# Mutating a minibinder against GldH

The target is the gliding motility lipoprotein GldH from Alistipes.

Target sequence: MSPHGAAVTDVNASGWGTPAAIVFTNTDTTTLRDMDLFLRYDDRMDEDTLTVRIAVVTPDSLRHEEAFRLALPAAHTPAALSREADLPYRRRIRFARTGDYCITVTPGRPVKGVEAVGINIVKSE

Starting binder: MKLDIKDDTLVFLGKNNEPLFSGPLEEMSFEQVKSTIEMAKKNNIPLSKEAEKFFKEFEEKYLNN

Predicted starting complex, target first:
């Protein structure tokens, strides 16, 4: 269970290439939110960056998609073979409608070593 | 859907010009802006005058070489 309470979806660590879907149910159209991408990954991840496509489908079924390049934390000792990272994605975002925003995360190419993907959405400071 | 830029904020509008999703341009990386422009072109998304100007200037400075 993520310590942030964020929605988390397991993916195939042998080769992740399909969209991972997270639903955010918004009840406040004025509050600014920060979005962090959550990843759990192991040492099969052999790059220090990862490019994903992030799509947001609004409650009105309108879809926005963008590419996002992640900087992964430096390698740890063997005792931390599976790592969890919260990576900044967007800051001060306004979700201007109430209802379900469906957020999908899709890697640009099949990726080994990623076990779970999530989005943590919190109120901006 | 339509895109607007107002007060340095990229705004995604519904068909009735209601805001759906928005965020400040200053918090977007080069790749996020580039991919947004590419998505808008691919899907023929209408742009406001302000968004059109910004996308054109971005393309001229960073994408047309």
């Amino acid at each position: 269970m993520s310590p942030h309470g964020a929605a988390v979806t397991d993916v195939n660590a042998s080769g992740w290439g399909t969209p991972a879907a997270i639903v955010f149910t918004n009840t406040d159209t004025t509050t600014l939110r920060d979005m962090d991408l959550f990843l759990r990954y192991d040492d099969r991840m052999d790059e220090d960056t990862l490019t994903v496509r992030i799509a947001v489908v609004t409650p009105d079924s309108l879809r926005h998609e963008e590419a996002f390049r992640l900087a992964l934390p430096a390698a740890h000792t063997p005792a931390a073979l599976s790592r969890e990272a919260d990576l900044p994605y967007r800051r001060r975002i306004r979700f201007a409608r109430t209802g379900d925003y469906c957020i999908t995360v899709t890697p640009g190419r099949p990726v080994k070593g990623v076990e779970a993907v999530g989005i943590n959405i919190v109120k901006s400071e | 859907m339509k895109l607007d830029i107002k007060d340095d904020t990229l705004v995604f509008l519904g068909k009735n010009n209601e805001p759906l999703f928005s965020g400040p341009l200053e918090e977007m990386s080069f790749e996020q802006v580039k991919s947004t422009i590419e998505m808008a072109k691919k899907n023929n998304i209408p742009l406001s005058k302000e968004a059109e100007k910004f996308f054109k200037e971005f393309e001229e400075k960073y994408l047309n070489n």

Every structure described here, and every gain, loss or lack of effect, is computed rather than measured.

## Trial 1

What does E27H do in a binder loop?

Result: Predicted binding is weaker. E27 lies against target R91, whereas the histidine variant cannot be placed reliably. Losing a negative charge beside arginine may contribute, but the cause is uncertain.

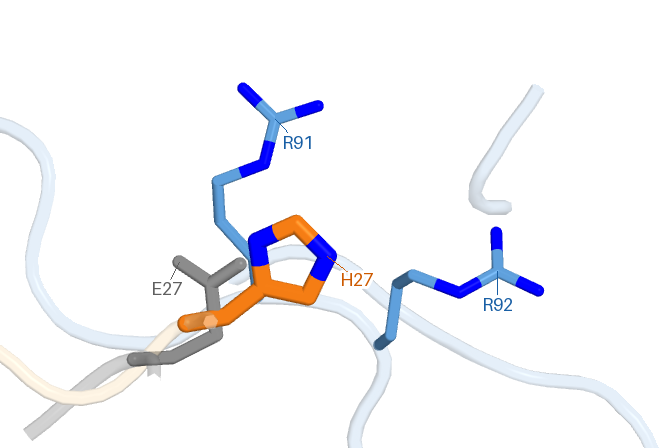
E27H, old side chain gray and new orange, with target R91 and R92 in blue. Dashes in these pictures mark polar contacts in a single prediction; the text goes by what most predictions agree on, which may be fewer bonds.

## Trial 2

What if Q32A/T36A shortens two side chains on the binder's helix?

Result: The pair is predicted to destabilize the complex greatly. Q32 rests on target E66 and F68, while T36 only grazes the surface. Alanines may cover too little, though the variant's placement is uncertain.

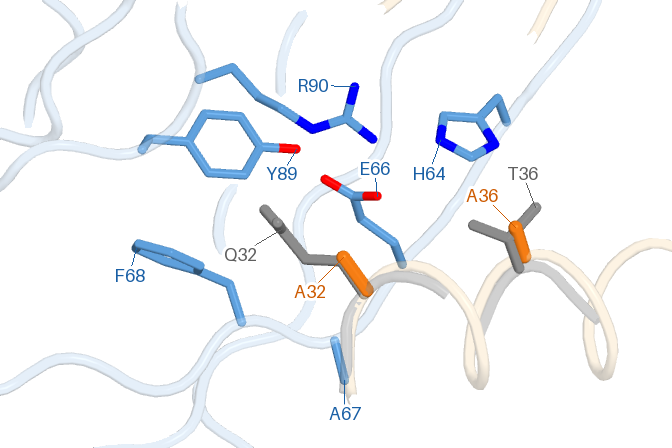
Q32A/T36A laid onto the template's pose, near target H64, E66 and F68.

## Trial 3

How does G23Q/N43E, in the third strand and the helix, fare?

Result: Predicted binding is far stronger, and this becomes the template, the design that further mutations build on. Glycine offered almost no contact, but Q23 packs against target R90 and I93 and hydrogen-bonds to R90 and the R91 backbone. E43 adds contact with target H64 and a bond to the E65 backbone. Either mutation could contribute.

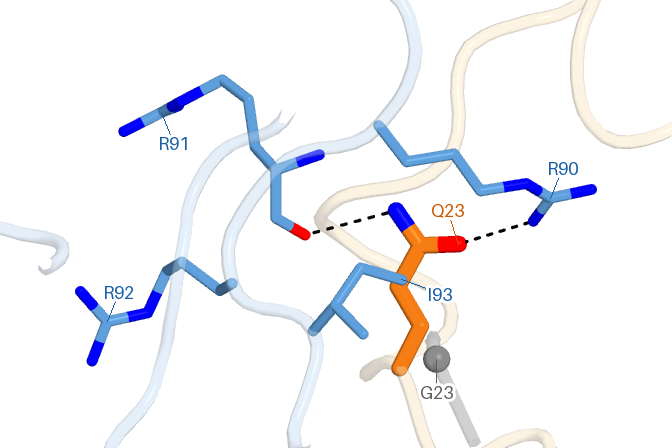
G23Q with target R90, R91, R92 and I93.

## Trial 4

What follows when P19F/L20Y puts two aromatic rings on the third strand?

Result: The variant is predicted to bind far worse. Y20 keeps leucine's backbone pairing with target A96 but loses its hydrogen bond to Y101, perhaps because the ring shifts the strand. F19, like proline, hardly meets the target.

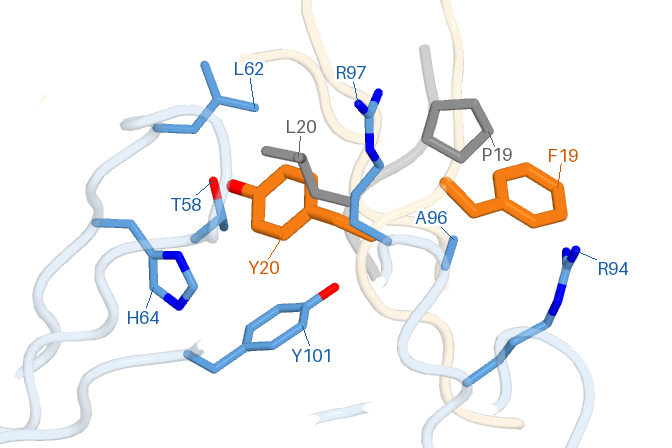
P19F/L20Y with target T58, L62, A96 and Y101.

## Trial 5

And G14K/Q23W, in the second and third strands?

Result: This is computed to be unfavorable. K14 gains a salt bridge to target D60 but approaches the positive R97. W23 still covers target R90 and I93, yet loses both of glutamine's hydrogen bonds, which bulk may not replace.

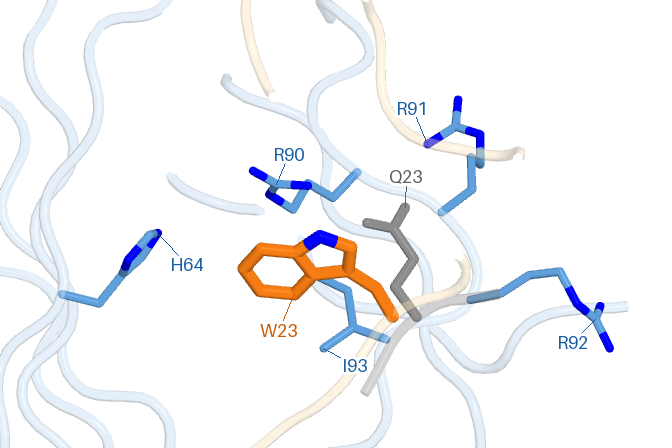
Q23W with target H64, R90 and I93.

## Trial 6

What comes of F21M/E27A, in the third strand and the following loop?

Result: The pair is predicted to stabilize the complex and joins the template. F21 lay on target H64 and I93, whereas M21 reaches target F95 and Y101, perhaps through its flexibility. A27 gives up a salt bridge to target R91 but stays against R92. Neither mutation is tested alone.

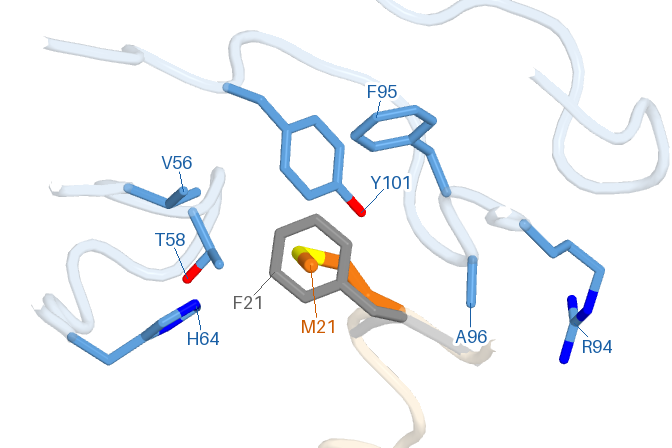
F21M with target H64, F95 and Y101.

## Trial 7

How does P19F behave with a helix mutation, as P19F/S35Y?

Result: Predicted binding is much weaker. S35 hydrogen-bonds to target E66, where tyrosine may be too large. However, no dependable complex emerges, and P19F could share the blame.

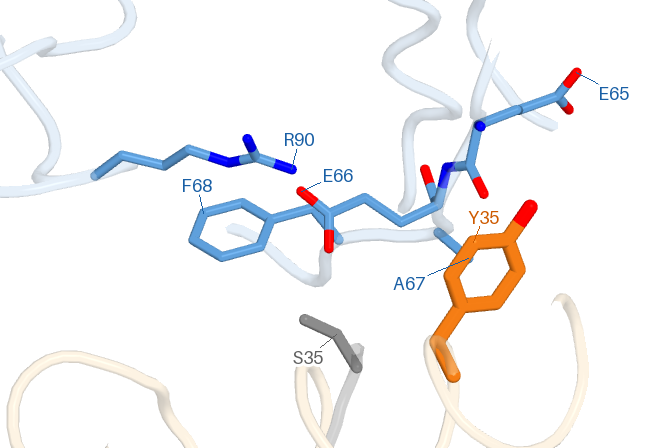
S35Y with target E66, A67 and F68.

## Trial 8

What if L10E/E31M moves a negative charge from the helix to the second strand?

Result: The move is predicted to be deleterious. E10 gains a salt bridge to target R90, but M31 loses both the packing against target F68 and the salt bridge to R69, apparently a poor trade.

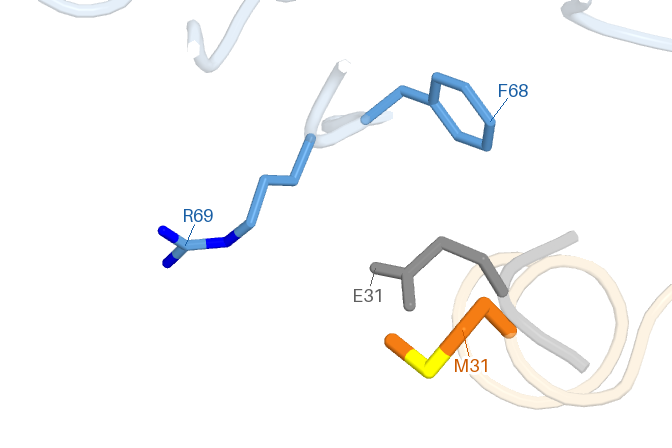
E31M with target F68 and R69.

## Trial 9

What does F12L/E43N do, shrinking a second-strand residue and restoring the helix's asparagine?

Result: It is predicted to be neutral, and the template stays. Both positions still touch target H64, and N43 bonds to the target's E65 backbone as glutamate did. This suggests that G23Q mattered more in trial 3.

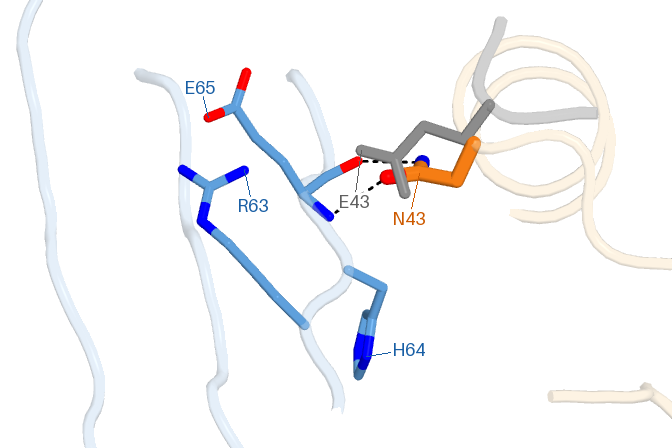
E43N with target R63, H64 and E65.

## Trial 10

How does the second strand take L10W/K15M?

Result: The variant is predicted to bind worse. Both original residues are peripheral. M15 now meets target L62, but W10 finds no lasting partner. Binder E31 also loses its salt bridge to target R69, so the cost may be indirect.

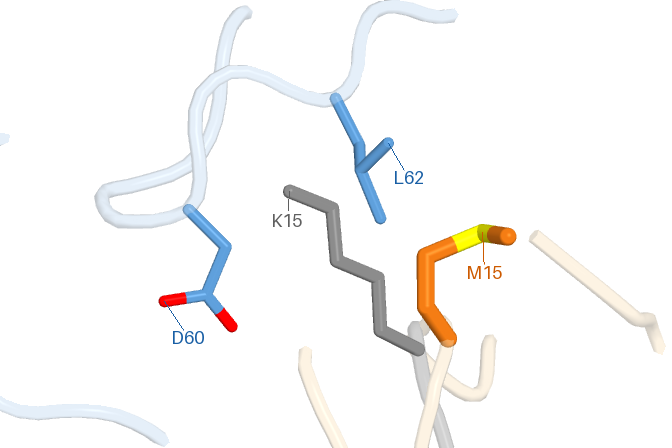
K15M with target D60 and L62.

## Trial 11

What about Q32V alone, on the helix?

Result: It is predicted to be beneficial and enters the template. Valine drops glutamine's contacts with target Y89 but keeps F68 and R90, while binder T36 gains a backbone hydrogen bond to target E66. A compact nonpolar side chain may seat the helix better.

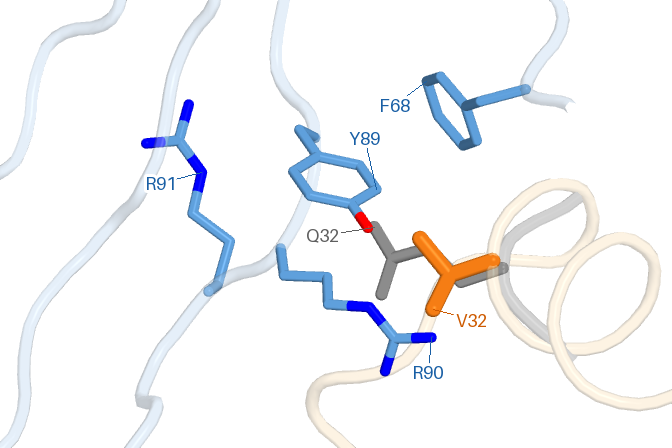
Q32V with target F68, Y89 and R90.

## Trial 12

What happens when S22E adds a charge to the third strand?

Result: Predicted binding is essentially unchanged, so serine stays. A salt bridge replaces its side-chain hydrogen bond to target R94. The backbone pairing with R94 persists and may be what counts.

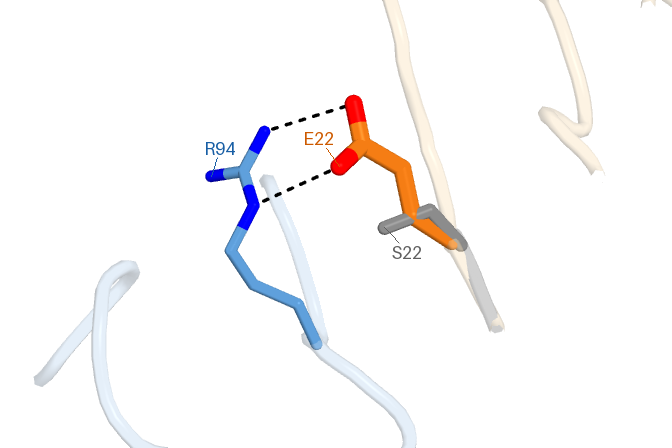
S22E with target R94.

## Trial 13

Where does A27E/M39I, in the loop and helix, lead?

Result: It is computed to be highly unfavorable. E27 touches target R91 and R92 just as alanine does. M39 spans target H64, E65 and E66, whereas the shorter, branched isoleucine scarcely reaches them, making it the likelier cause.

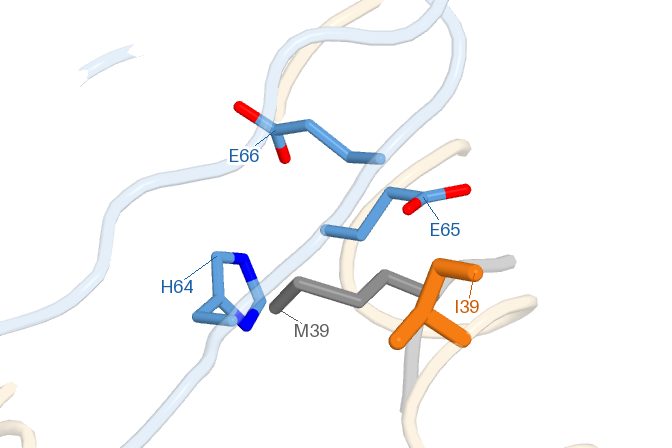
M39I with target H64, E65 and E66.

## Trial 14

How does the strand and helix pair S22V/T36D compare?

Result: The predicted effect is neutral, and neither mutation is kept. V22 preserves the backbone pairing with target R94. D36 exchanges threonine's hydrogen bonds for a salt bridge to target R90 and a like-charge approach to E66, effects that may cancel.

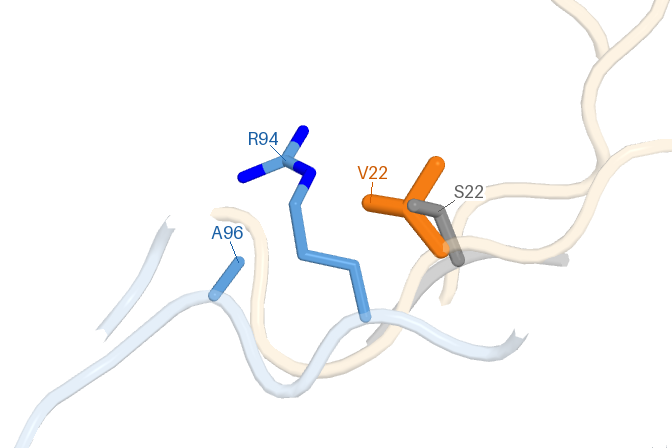
S22V with target R94 and A96.

## Trial 15

What of Q23R/P24T, at the end of the third strand?

Result: This is predicted to destabilize the complex severely. In the template, Q23 bonds to target R90 and R91, and P24 leans on target R92. These arginines might repel another one, though the variant has no trustworthy pose to show it.

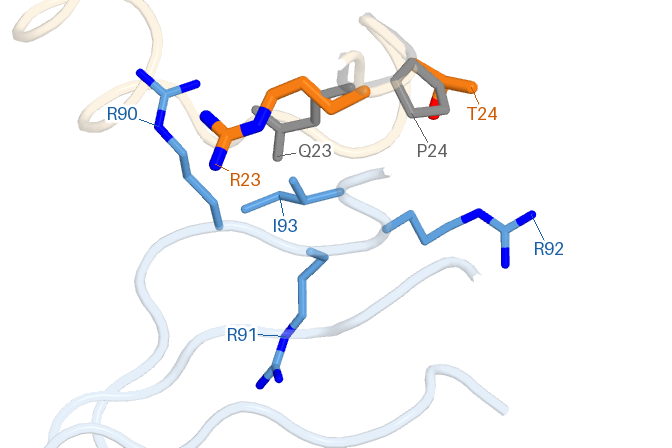
Q23R/P24T laid onto the template's pose, near target R90, R91 and R92.

## Trial 16

What does K15D/P19V do in the second and third strands?

Result: Predicted binding stays about level, and the template is retained. D15 remains marginal, like lysine, and V19 adds contact with target A96 to no evident benefit. Proline itself seems dispensable.

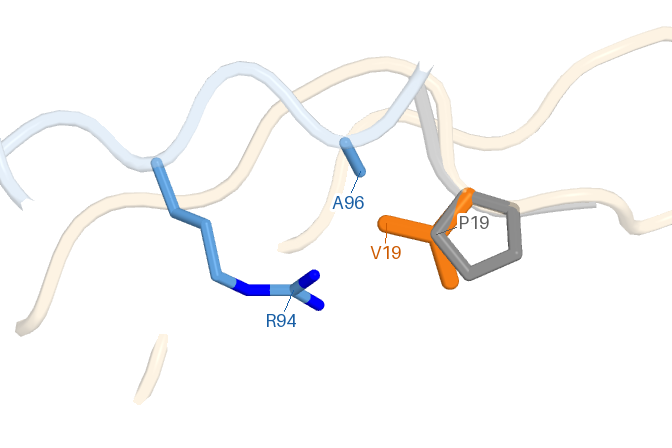
P19V with target R94 and A96.

## Trial 17

What if A27G/M39F removes a loop side chain and puts a ring on the helix?

Result: The design is predicted to bind much worse. Glycine largely lets go of target R91 and R92, and F39 retains only target H64 of methionine's three partners. Both losses could matter.

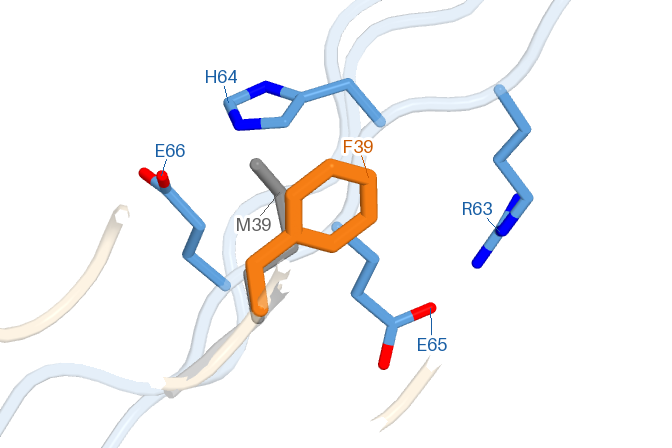
M39F with target H64, E65 and E66.

## Trial 18

How do the charge reversals E18K/K34E, on strand and helix, play out?

Result: Together they are computed to be neutral and are not adopted. K18 loses the salt bridge to target R97. E34 turns repulsion from target R69 into a bridge, but binder E31 loses its own bridge there, so gains and losses plausibly balance.

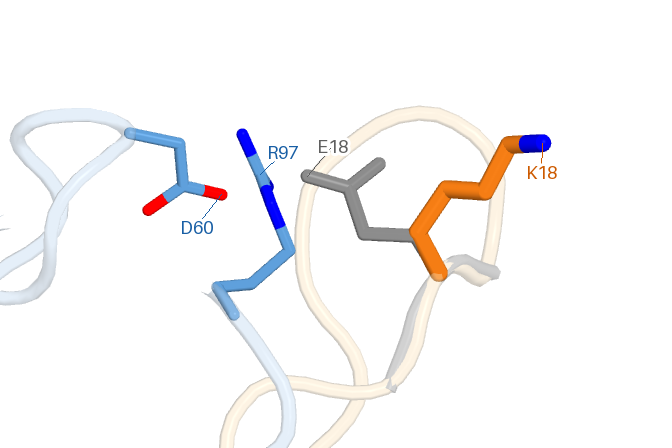
E18K with target D60 and R97.

## Trial 19

What is the effect of P19N/M39R, making a strand site and a helix site polar?

Result: Predicted binding is weaker. N19 touches target A96, and R39 hydrogen-bonds to target H64 and the R63 and E65 backbones. Meanwhile, binder M21 leaves target F95 and Y101, which may outweigh the new bonds.

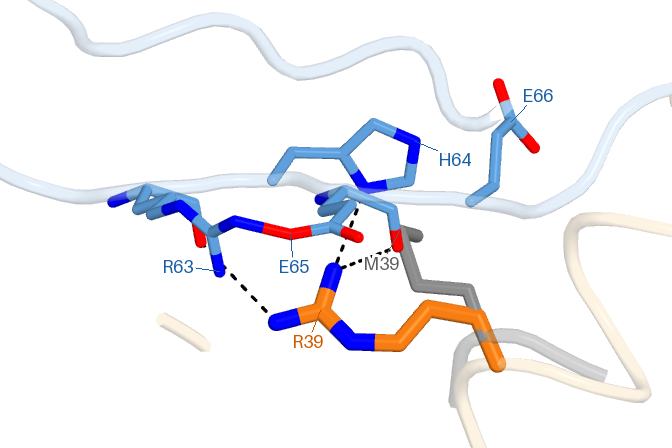
M39R with target R63, H64, E65 and E66.

## What the target wants from a binder

The best design is that of trial 11. It carries F21M/G23Q/E27A/Q32V/N43E and is predicted to bind far better than the start, with a confidently modelled interface.

Final binder: MKLDIKDDTLVFLGKNNEPLMSQPLEAMSFEVVKSTIEMAKKENIPLSKEAEKFFKEFEEKYLNN

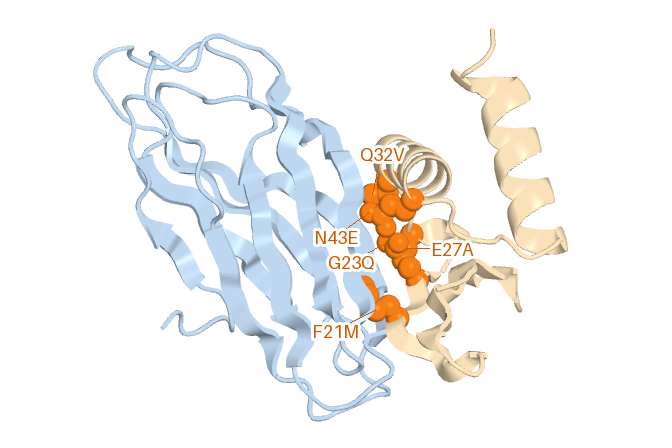
The final complex, target pale blue and binder pale orange, with side chains that differ from the start as orange spheres.

The predictions favor a binder strand that pairs its backbone with target A96 and R94 through positions 20 and 22, the latter accepting serine, glutamate or valine. Along it, they favor leucine at 20, methionine at 21 against target F95 and Y101, and a neutral hydrogen-bonding glutamine at 23 beside target R90 and R91. Binder P24 and A27 cover target R92.

On the helix, they favor glutamate at 31 for target R69, compact valine at 32 against target F68, small polar residues at 35 and 36 near target E66, and flexible methionine at 39 across target H64 to E66.

They disfavor variants with aromatic rings at binder positions 19, 20 or 35, tryptophan or arginine at 23, or isoleucine, phenylalanine or arginine at 39, although all of these come from paired mutations. An added salt bridge or hydrogen bond does not by itself ensure stronger predicted binding.